Side-chain recognition between a minibinder and 6-carboxytetrahydropterin synthase

The binder covered a surface of 6-carboxytetrahydropterin synthase from Cyanophyceae that was built from helices and their neighbouring loops. Aromatic rings, prolines, leucines and alanines made up much of this patch, with polar and charged side chains among them.

Target sequence: MEAPYLTVVAPDRQVYPGTIRYEYRIAAGFRRRHANPPLWHDRHEHEFTVTLELAAFRPPTGLYGLDMVALEEQLKRWTAAIPPVLNDCPLCPHGTTEELCHYFASLPLESHVQLLAVSVAESPERVTILRLAHPDR

Starting binder sequence: SKEEEEFLKNPENLKQFKQWLNNMLDNLAIYFLSSGAISEEGYKEIKDFIEKMDGKDNPLEKLKKALKKVFKSKKVYEFIKLLIGIYFPWAMSQ

Predicted starting complex, target first:
Amino acid sequence: MEAPYLTVVAPDRQVYPGTIRYEYRIAAGFRRRHANPPLWHDRHEHEFTVTLELAAFRPPTGLYGLDMVALEEQLKRWTAAIPPVLNDCPLCPHGTTEELCHYFASLPLESHVQLLAVSVAESPERVTILRLAHPDR
Amino acid sequence: SKEEEEFLKNPENLKQFKQWLNNMLDNLAIYFLSSGAISEEGYKEIKDFIEKMDGKDNPLEKLKKALKKVFKSKKVYEFIKLLIGIYFPWAMSQ
Repeated sequence: MEAPYLTVVAPDRQVYPGTIRYEYRIAAGFRRRHANPPLWHDRHEHEFTVTLELAAFRPPTGLYGLDMVALEEQLKRWTAAIPPVLNDCPLCPHGTTEELCHYFASLPLESHVQLLAVSVAESPERVTILRLAHPDR
Repeated sequence: SKEEEEFLKNPENLKQFKQWLNNMLDNLAIYFLSSGAISEEGYKEIKDFIEKMDGKDNPLEKLKKALKKVFKSKKVYEFIKLLIGIYFPWAMSQ
């Protein structure tokens, strides 16, 4: 089992006053086959990287914003549910990175955690980004 | 399962589940509707059902029946059931 690549970004701390906001980034890699239109029968293996950008708001108890171990395990389960051929996934019928972004945006999260963005990369240079509406209040 | 049905009797657990369910459906709505996997009316029907879920009398079984009724694609329905099944190990471990 290939371990996901986990990147943790230091929280963007508001000095004074206000609510402490933590921002996190977690990533996972996965390989799947997909067909390129119009050559639907010509399946190619591709390596994807999904990155979730998250915000957590914590009370002033000094505790950190989320359980990263539980989040990593959930991301692994969500990733594993994708069939070996992307086009066989009912929620990604065209095998596109846009569809994958919406799939991963459905990941269950704790109630105090907000998903800010989902990025799916086909390569370092080709990244599809779904930015979710979030109030920056 | 019996454990999942019991878990949803707790109002806070049910609230969290409904929030996730709504988020999942909303994130995927454009694909369900454009592919014909669900109609506009079916989408409204399942959203109303989720809003009215109260945790009584095997709420998960009732939800699965409601989903089966509104989704025209068995593949989509079965995959949604799979995602619901993945939700509970996470939710119950918190």

The 94-residue binder laid its helix 2 along target E99 to P108, while its helix 5 reached target Q74 to A81 and the loops around P90 and P108. All structures and binding outcomes here are predictions, with no experimental measurements behind them. Each mutant was made from and compared with the template, meaning the best design up to that point.

1. The mutation Q94Y replaced the binder's C-terminal glutamine, a loop residue that only grazed target E110. It was predicted to weaken binding. The tyrosine found no lasting partner, and the binder shifted, taking its W20 away from target W78, S106 and P108. That loss may have outweighed new contacts from binder N27 and K75, although why a terminal change moved the binder was unclear.

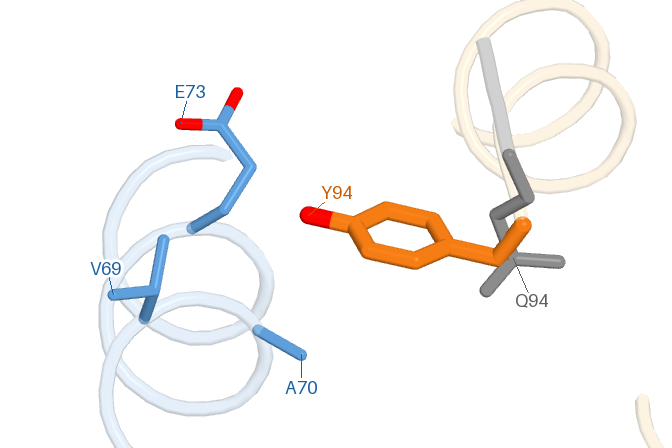
Q94Y near target V69, A70 and E73, with the old binder laid onto the new pose, the old side chain gray, the new one orange and target residues blue. Each close-up shows one of several predicted models, with close polar atoms joined by dashes; the description keeps to bonds found in a majority of the models.

2. In helix 2, W20F changed a tryptophan that lay against target W78 and P108 and hydrogen-bonded to the backbone of S106. Weaker binding was predicted. The binder moved, and the phenylalanine retained only target P108. Its smaller ring lacks the indole NH, so the cost probably came from losing both reach and a hydrogen-bond donor.

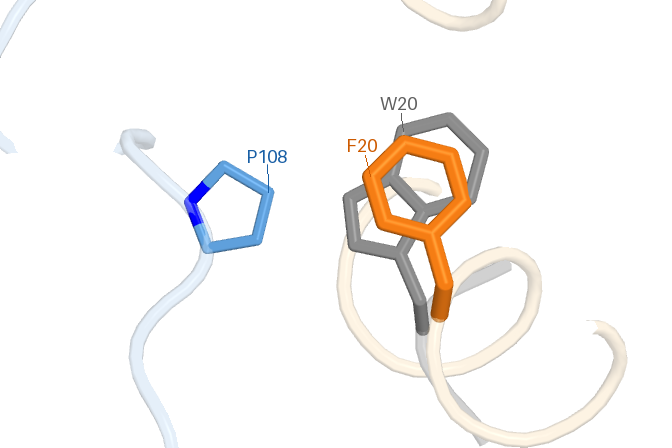
W20F beside target P108, with the old binder superimposed on the new pose.

3. W20M altered the same tryptophan, while Y31K replaced a helix 2 tyrosine resting on target E99 and H102. Together they were predicted to weaken binding. The methionine touched only target P108, and the lysine formed a salt bridge with E99. The new charge pair apparently did not repay the lost aromatic contacts, though the effects of the two mutations could not be separated.

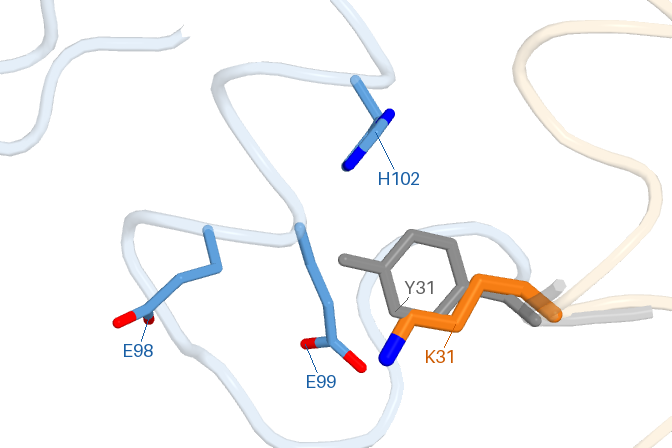
Y31K with target E98, E99 and H102.

4. M24S shortened a helix 2 methionine that leaned on target S106. This mutation was predicted to weaken binding greatly. The mutant could not be placed reliably on the target, so no new contacts could be assigned. A bulky nonpolar side chain may have been needed here to fill space or support the helix.

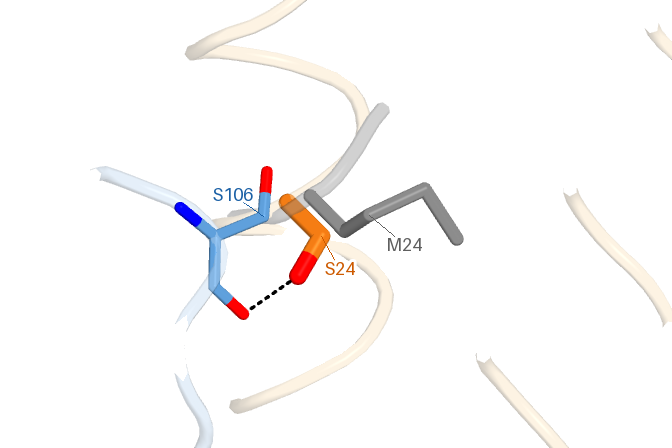
M24S next to target S106.

5. Y31I put a branched aliphatic residue where the binder's tyrosine had met target E99 and H102. It was predicted to strengthen binding greatly, and the mutant became the template. The isoleucine kept target E99, gave up H102 and reached L91 and P93. A compact hydrocarbon probably fitted those nonpolar loop residues better than the long phenolic side chain did.

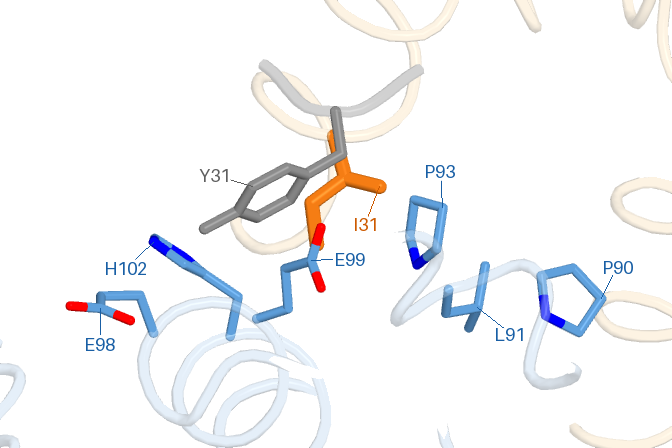
Y31I among target L91, P93, E99 and H102.

6. On the template carrying I31, N22H changed a helix 2 residue with no stable target contact, and F79L changed a helix 5 ring nestled among target A81, C89, P90, L91 and Y103. The prediction was for much weaker binding. The histidine stayed off the target, while the leucine held only target P90 and L91. Incomplete filling of this hollow seemed the likelier cause, although the pair alone could not establish it.

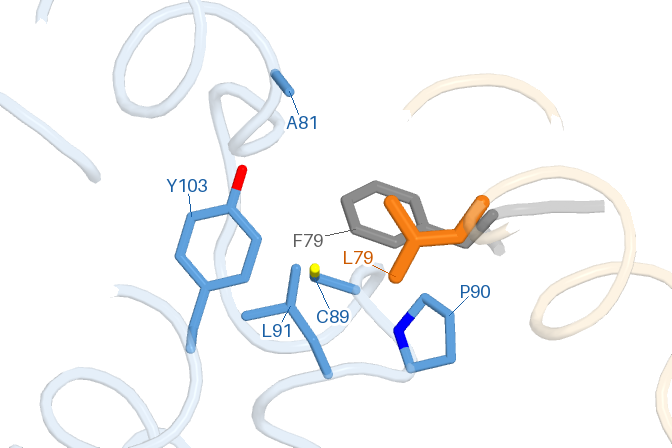
F79L with target A81, C89, P90, L91 and Y103.

7. Y87W enlarged a helix 5 aromatic residue that sat against target P108. Binding was predicted to weaken. The tryptophan met the same proline and the rest of the interface was unchanged, so the contacts offered no explanation.

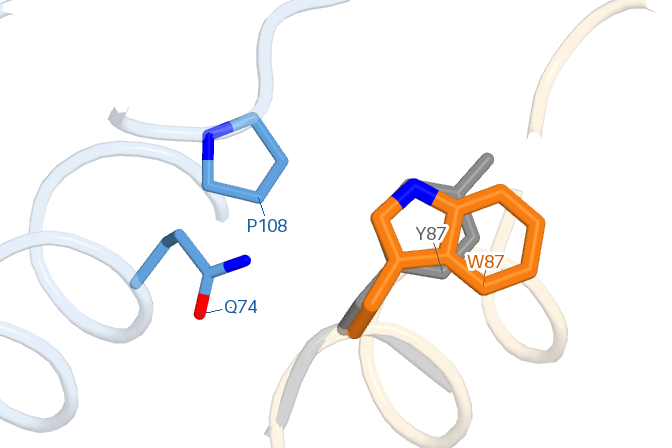
Y87W near target Q74 and P108.

8. F32S and F79N exchanged two binder phenylalanines for polar residues. The first, in helix 2, had touched target L91, and the second had occupied the hollow beside it. The pair was predicted to weaken binding. The serine made no persistent contact, and the asparagine kept only target P90 and L91. Lost nonpolar packing was a plausible cause, but it did not explain why the penalty was milder than in mutant 6.

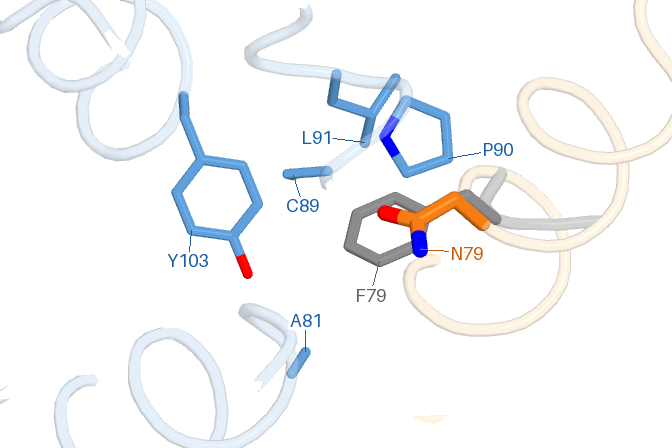
F79N among target A81, C89, P90, L91 and Y103.

9. N27M replaced a helix 2 asparagine that lay on target A105 and hydrogen-bonded to its backbone, while F79E put an acid in place of the ring in the hollow. Predicted binding was essentially unchanged, and the template was retained. The methionine preserved a hydrogen bond from its own backbone to target H102 and spread across A105, S106 and L132. The glutamate reached only target P90 and L91. Broader packing at binder position 27 may have offset a loss at 79, but neither mutation was examined alone.

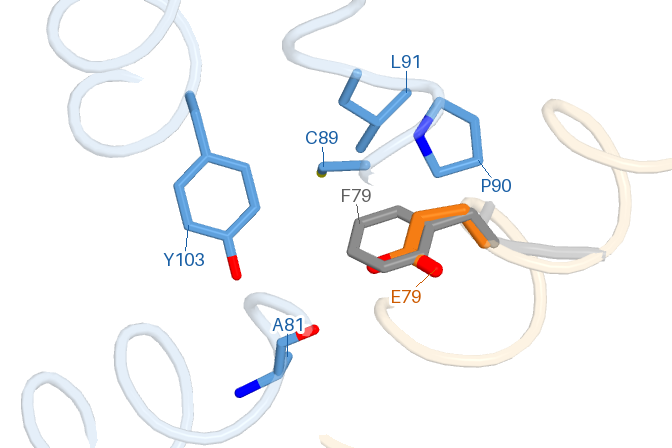
F79E beside target A81, C89, P90, L91 and Y103.

10. L28R introduced a charge into helix 2, where leucine had contacted target L91 and H102. It was predicted to weaken binding severely. The arginine kept both partners and added a hydrogen bond to the target H102 backbone, but binder N23 and N27 lost theirs to the target helix. Accommodating a long, charged side chain probably disturbed this neighbouring network.

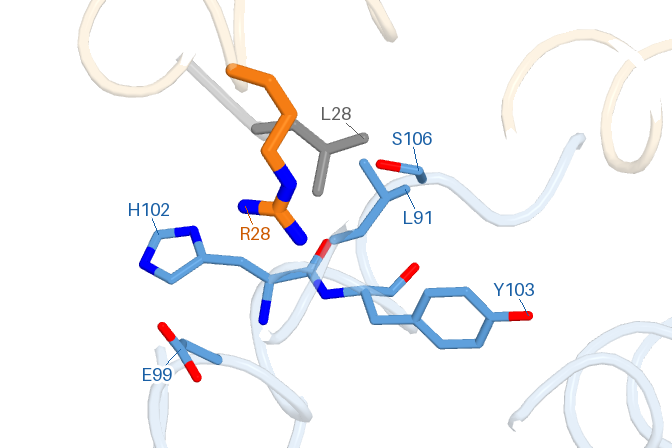
L28R with target L91, E99, H102, Y103 and S106.

11. The mutation N23Y replaced a helix 2 asparagine that hydrogen-bonded to the backbone of target A105. The mutant was predicted to bind more weakly. The tyrosine still bonded to that backbone and also lay against target A105 and S106. Binder N27, however, left target A105 and rearranged its hydrogen bonds, which suggested that the ring gained its contacts by crowding a neighbour.

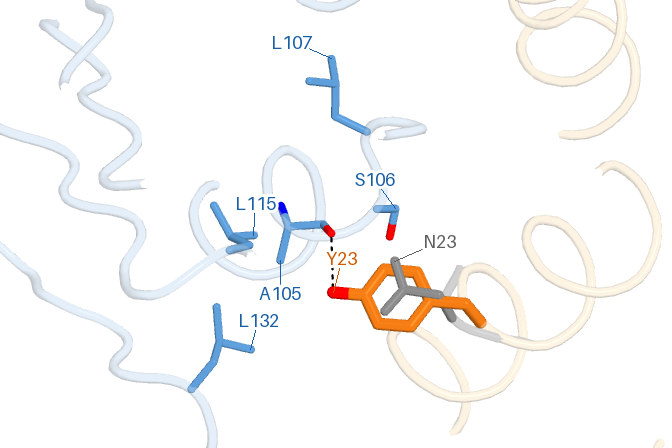
N23Y near target A105, S106, L107 and L132.

12. M24F and N27Y placed rings at two helix 2 positions, the first previously touching target S106 and the second A105 and H102. No appreciable change in binding was predicted, so neither was carried forward. The phenylalanine added target W78 and L91, and the tyrosine covered A105, S106 and L132. Hydrogen bonds from binder positions 23 and 27 disappeared, perhaps cancelling the benefit of wider packing.

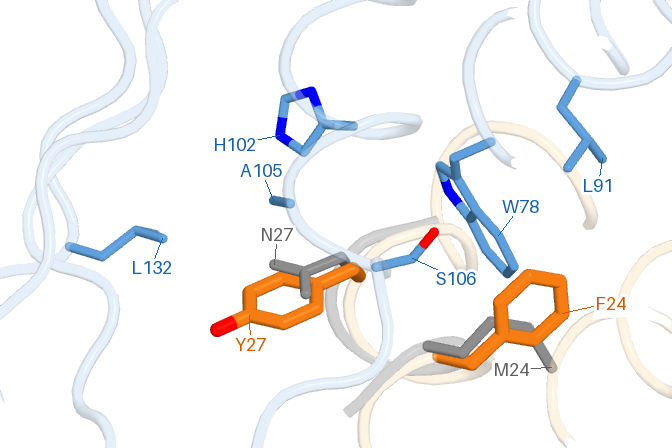
M24F and N27Y with target W78, L91, H102, A105, S106 and L132.

13. F79W enlarged the binder ring held among target A81, C89, P90, L91 and Y103. This was predicted to weaken binding. The tryptophan kept most of those partners and gained target P83, but lost Y103. The larger ring probably could not sit as the phenylalanine had, so extra surface did not mean a better fit.

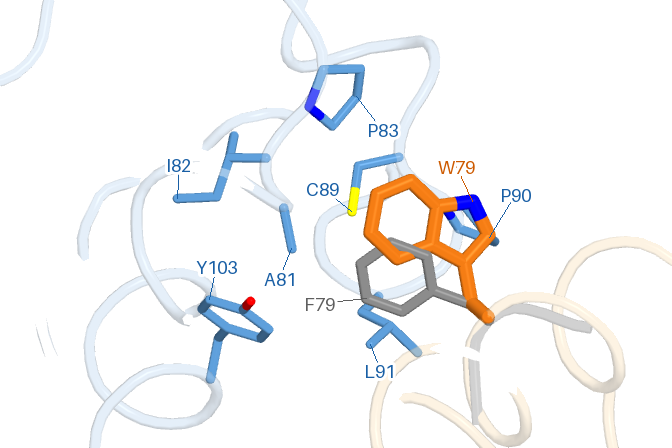
F79W among target A81, P83, C89, P90, L91 and Y103.

14. M24R replaced the binder methionine next to target S106, and I86L changed a helix 5 isoleucine lying on target R77 and W78. The combination was predicted to weaken binding sharply. No dependable bound arrangement emerged, as had also happened with M24S. That parallel cast suspicion on the charged arginine at a position suited to nonpolar residues, without isolating its effect.

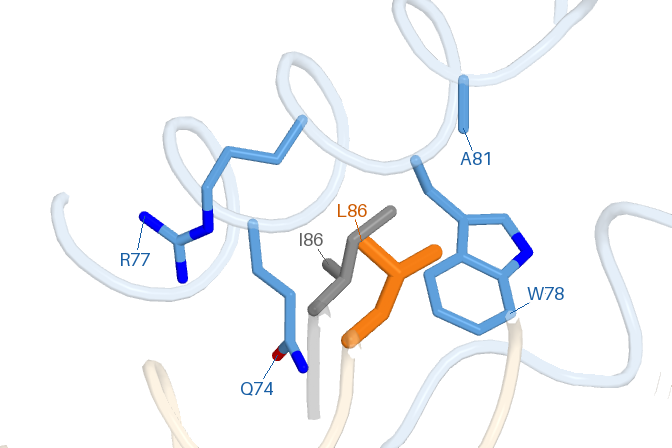
I86L near target Q74, R77, W78 and A81.

15. F79L, now on its own, replaced the binder ring that spanned target A81, Y103 and the C89 to L91 loop. A large loss of binding strength was predicted. The leucine again fell short of target A81, C89 and Y103, and binder K75 lost target P90. This mutation was therefore enough to account for mutant 6, probably because leucine could not reproduce the flat ring's fit.

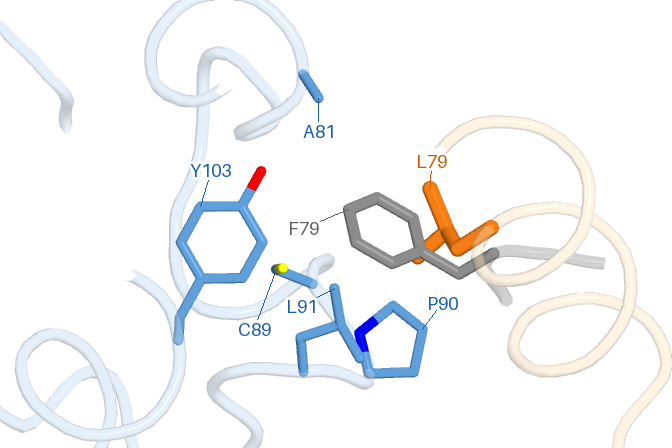
F79L beside target A81, C89, P90, L91 and Y103.

16. W20L removed the binder indole that joined target W78, S106 and P108, while I86D replaced the isoleucine on target R77 and W78. Binding was predicted to weaken greatly. The leucine retained only target P108, and the aspartate traded the isoleucine's packing for a salt bridge with R77. Both positions thus let go of target W78, a loss that the ion pair apparently could not make up.

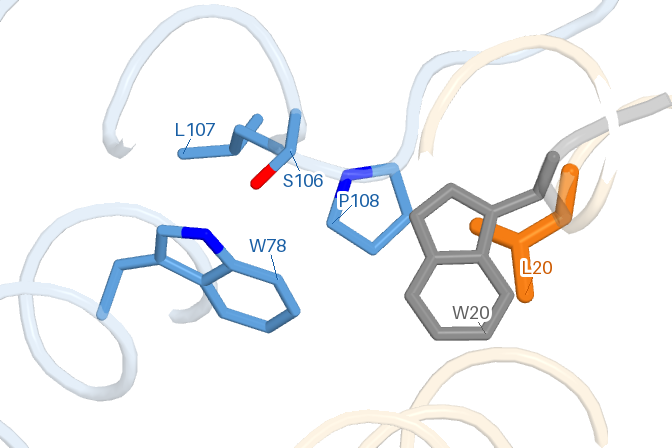
W20L with target W78, S106, L107 and P108.

17. W20F changed the same binder tryptophan, together with I31S at the isoleucine contacting target L91, P93 and E99. These mutations were predicted to weaken binding by a wide margin. The phenylalanine met only target P108, and the serine merely brushed L91 and H102. The penalty exceeded that of W20F alone on the earlier template, consistent with an added cost from losing the isoleucine's packing.

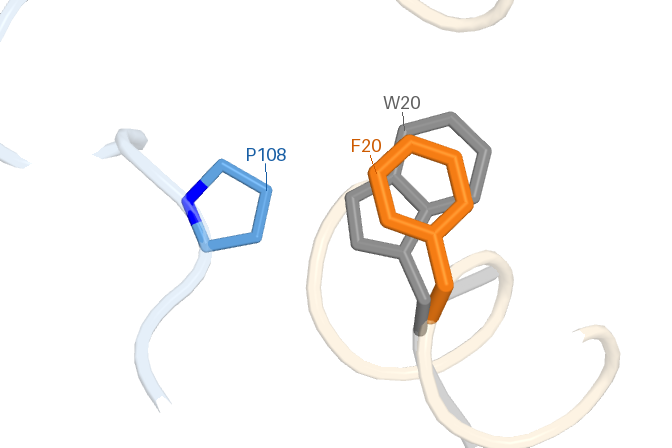
W20F near target P108, with the old binder overlaid on the new pose.

18. F17L altered a helix 2 residue without lasting target contact, and I86L reshaped the binder side chain on target R77 and W78. The pair was predicted to strengthen binding, and both mutations entered the template. Binder L17 stayed off the target, while L86 kept the earlier packing and formed a hydrogen bond from its backbone to target Q74. Binder W90 also reached target A70. Leucine, which favors helices more than isoleucine does, may have seated helix 5 better, but an indirect contribution from F17L could not be excluded.

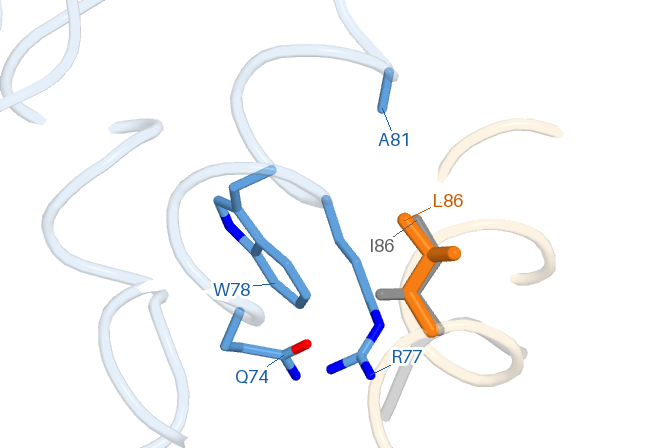
I86L with target Q74, R77, W78 and A81.

The best design of the series carried F17L, Y31I and I86L. Its interface was modelled with confidence, and it was predicted to bind much more strongly than the starting design.

Final binder sequence: SKEEEEFLKNPENLKQLKQWLNNMLDNLAIIFLSSGAISEEGYKEIKDFIEKMDGKDNPLEKLKKALKKVFKSKKVYEFIKLLIGLYFPWAMSQ

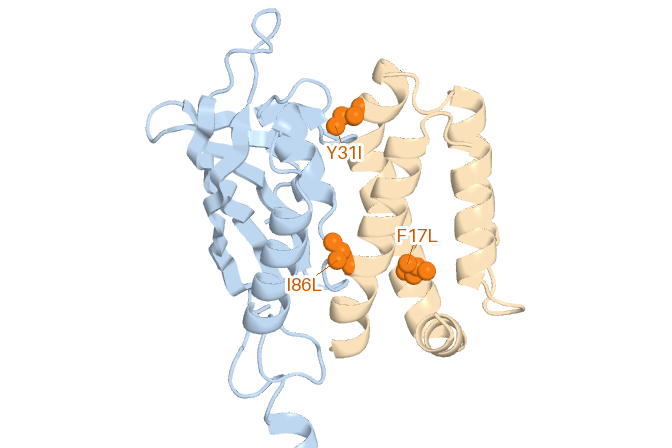
The whole final complex, with the target pale blue, the binder pale orange and the side chains changed by F17L, Y31I and I86L as orange spheres.

On binder helix 2, the predictions favored tryptophan at position 20, spanning target W78 and P108 while bonding to the S106 backbone. They also favored a bulky nonpolar residue at binder position 24, leucine at 28, and isoleucine at 31 against target L91 and P93. Binder asparagines 23 and 27 supplied hydrogen bonds to the target backbone, although methionine or tyrosine at 27 was tolerated in double mutants.

On helix 5, the predictions favored phenylalanine at 79 for the hollow beside target Y103, and tyrosine over tryptophan at 87. At binder position 86 they favored an aliphatic residue on target R77 and W78, with leucine doing best in company with L17. Binder L83 and W90 also lined the interface but were never varied.

The changes to avoid, by these predictions, were shrinking binder W20, swapping F79 for leucine or tryptophan, placing serine at 24 or arginine at 24 or 28, and introducing tyrosine at 23 or 94. Neither mutant that gained a salt bridge while giving up packing came out ahead. Overall, the predictions favored closely fitted nonpolar side chains that left the hydrogen bonds to the target backbone intact.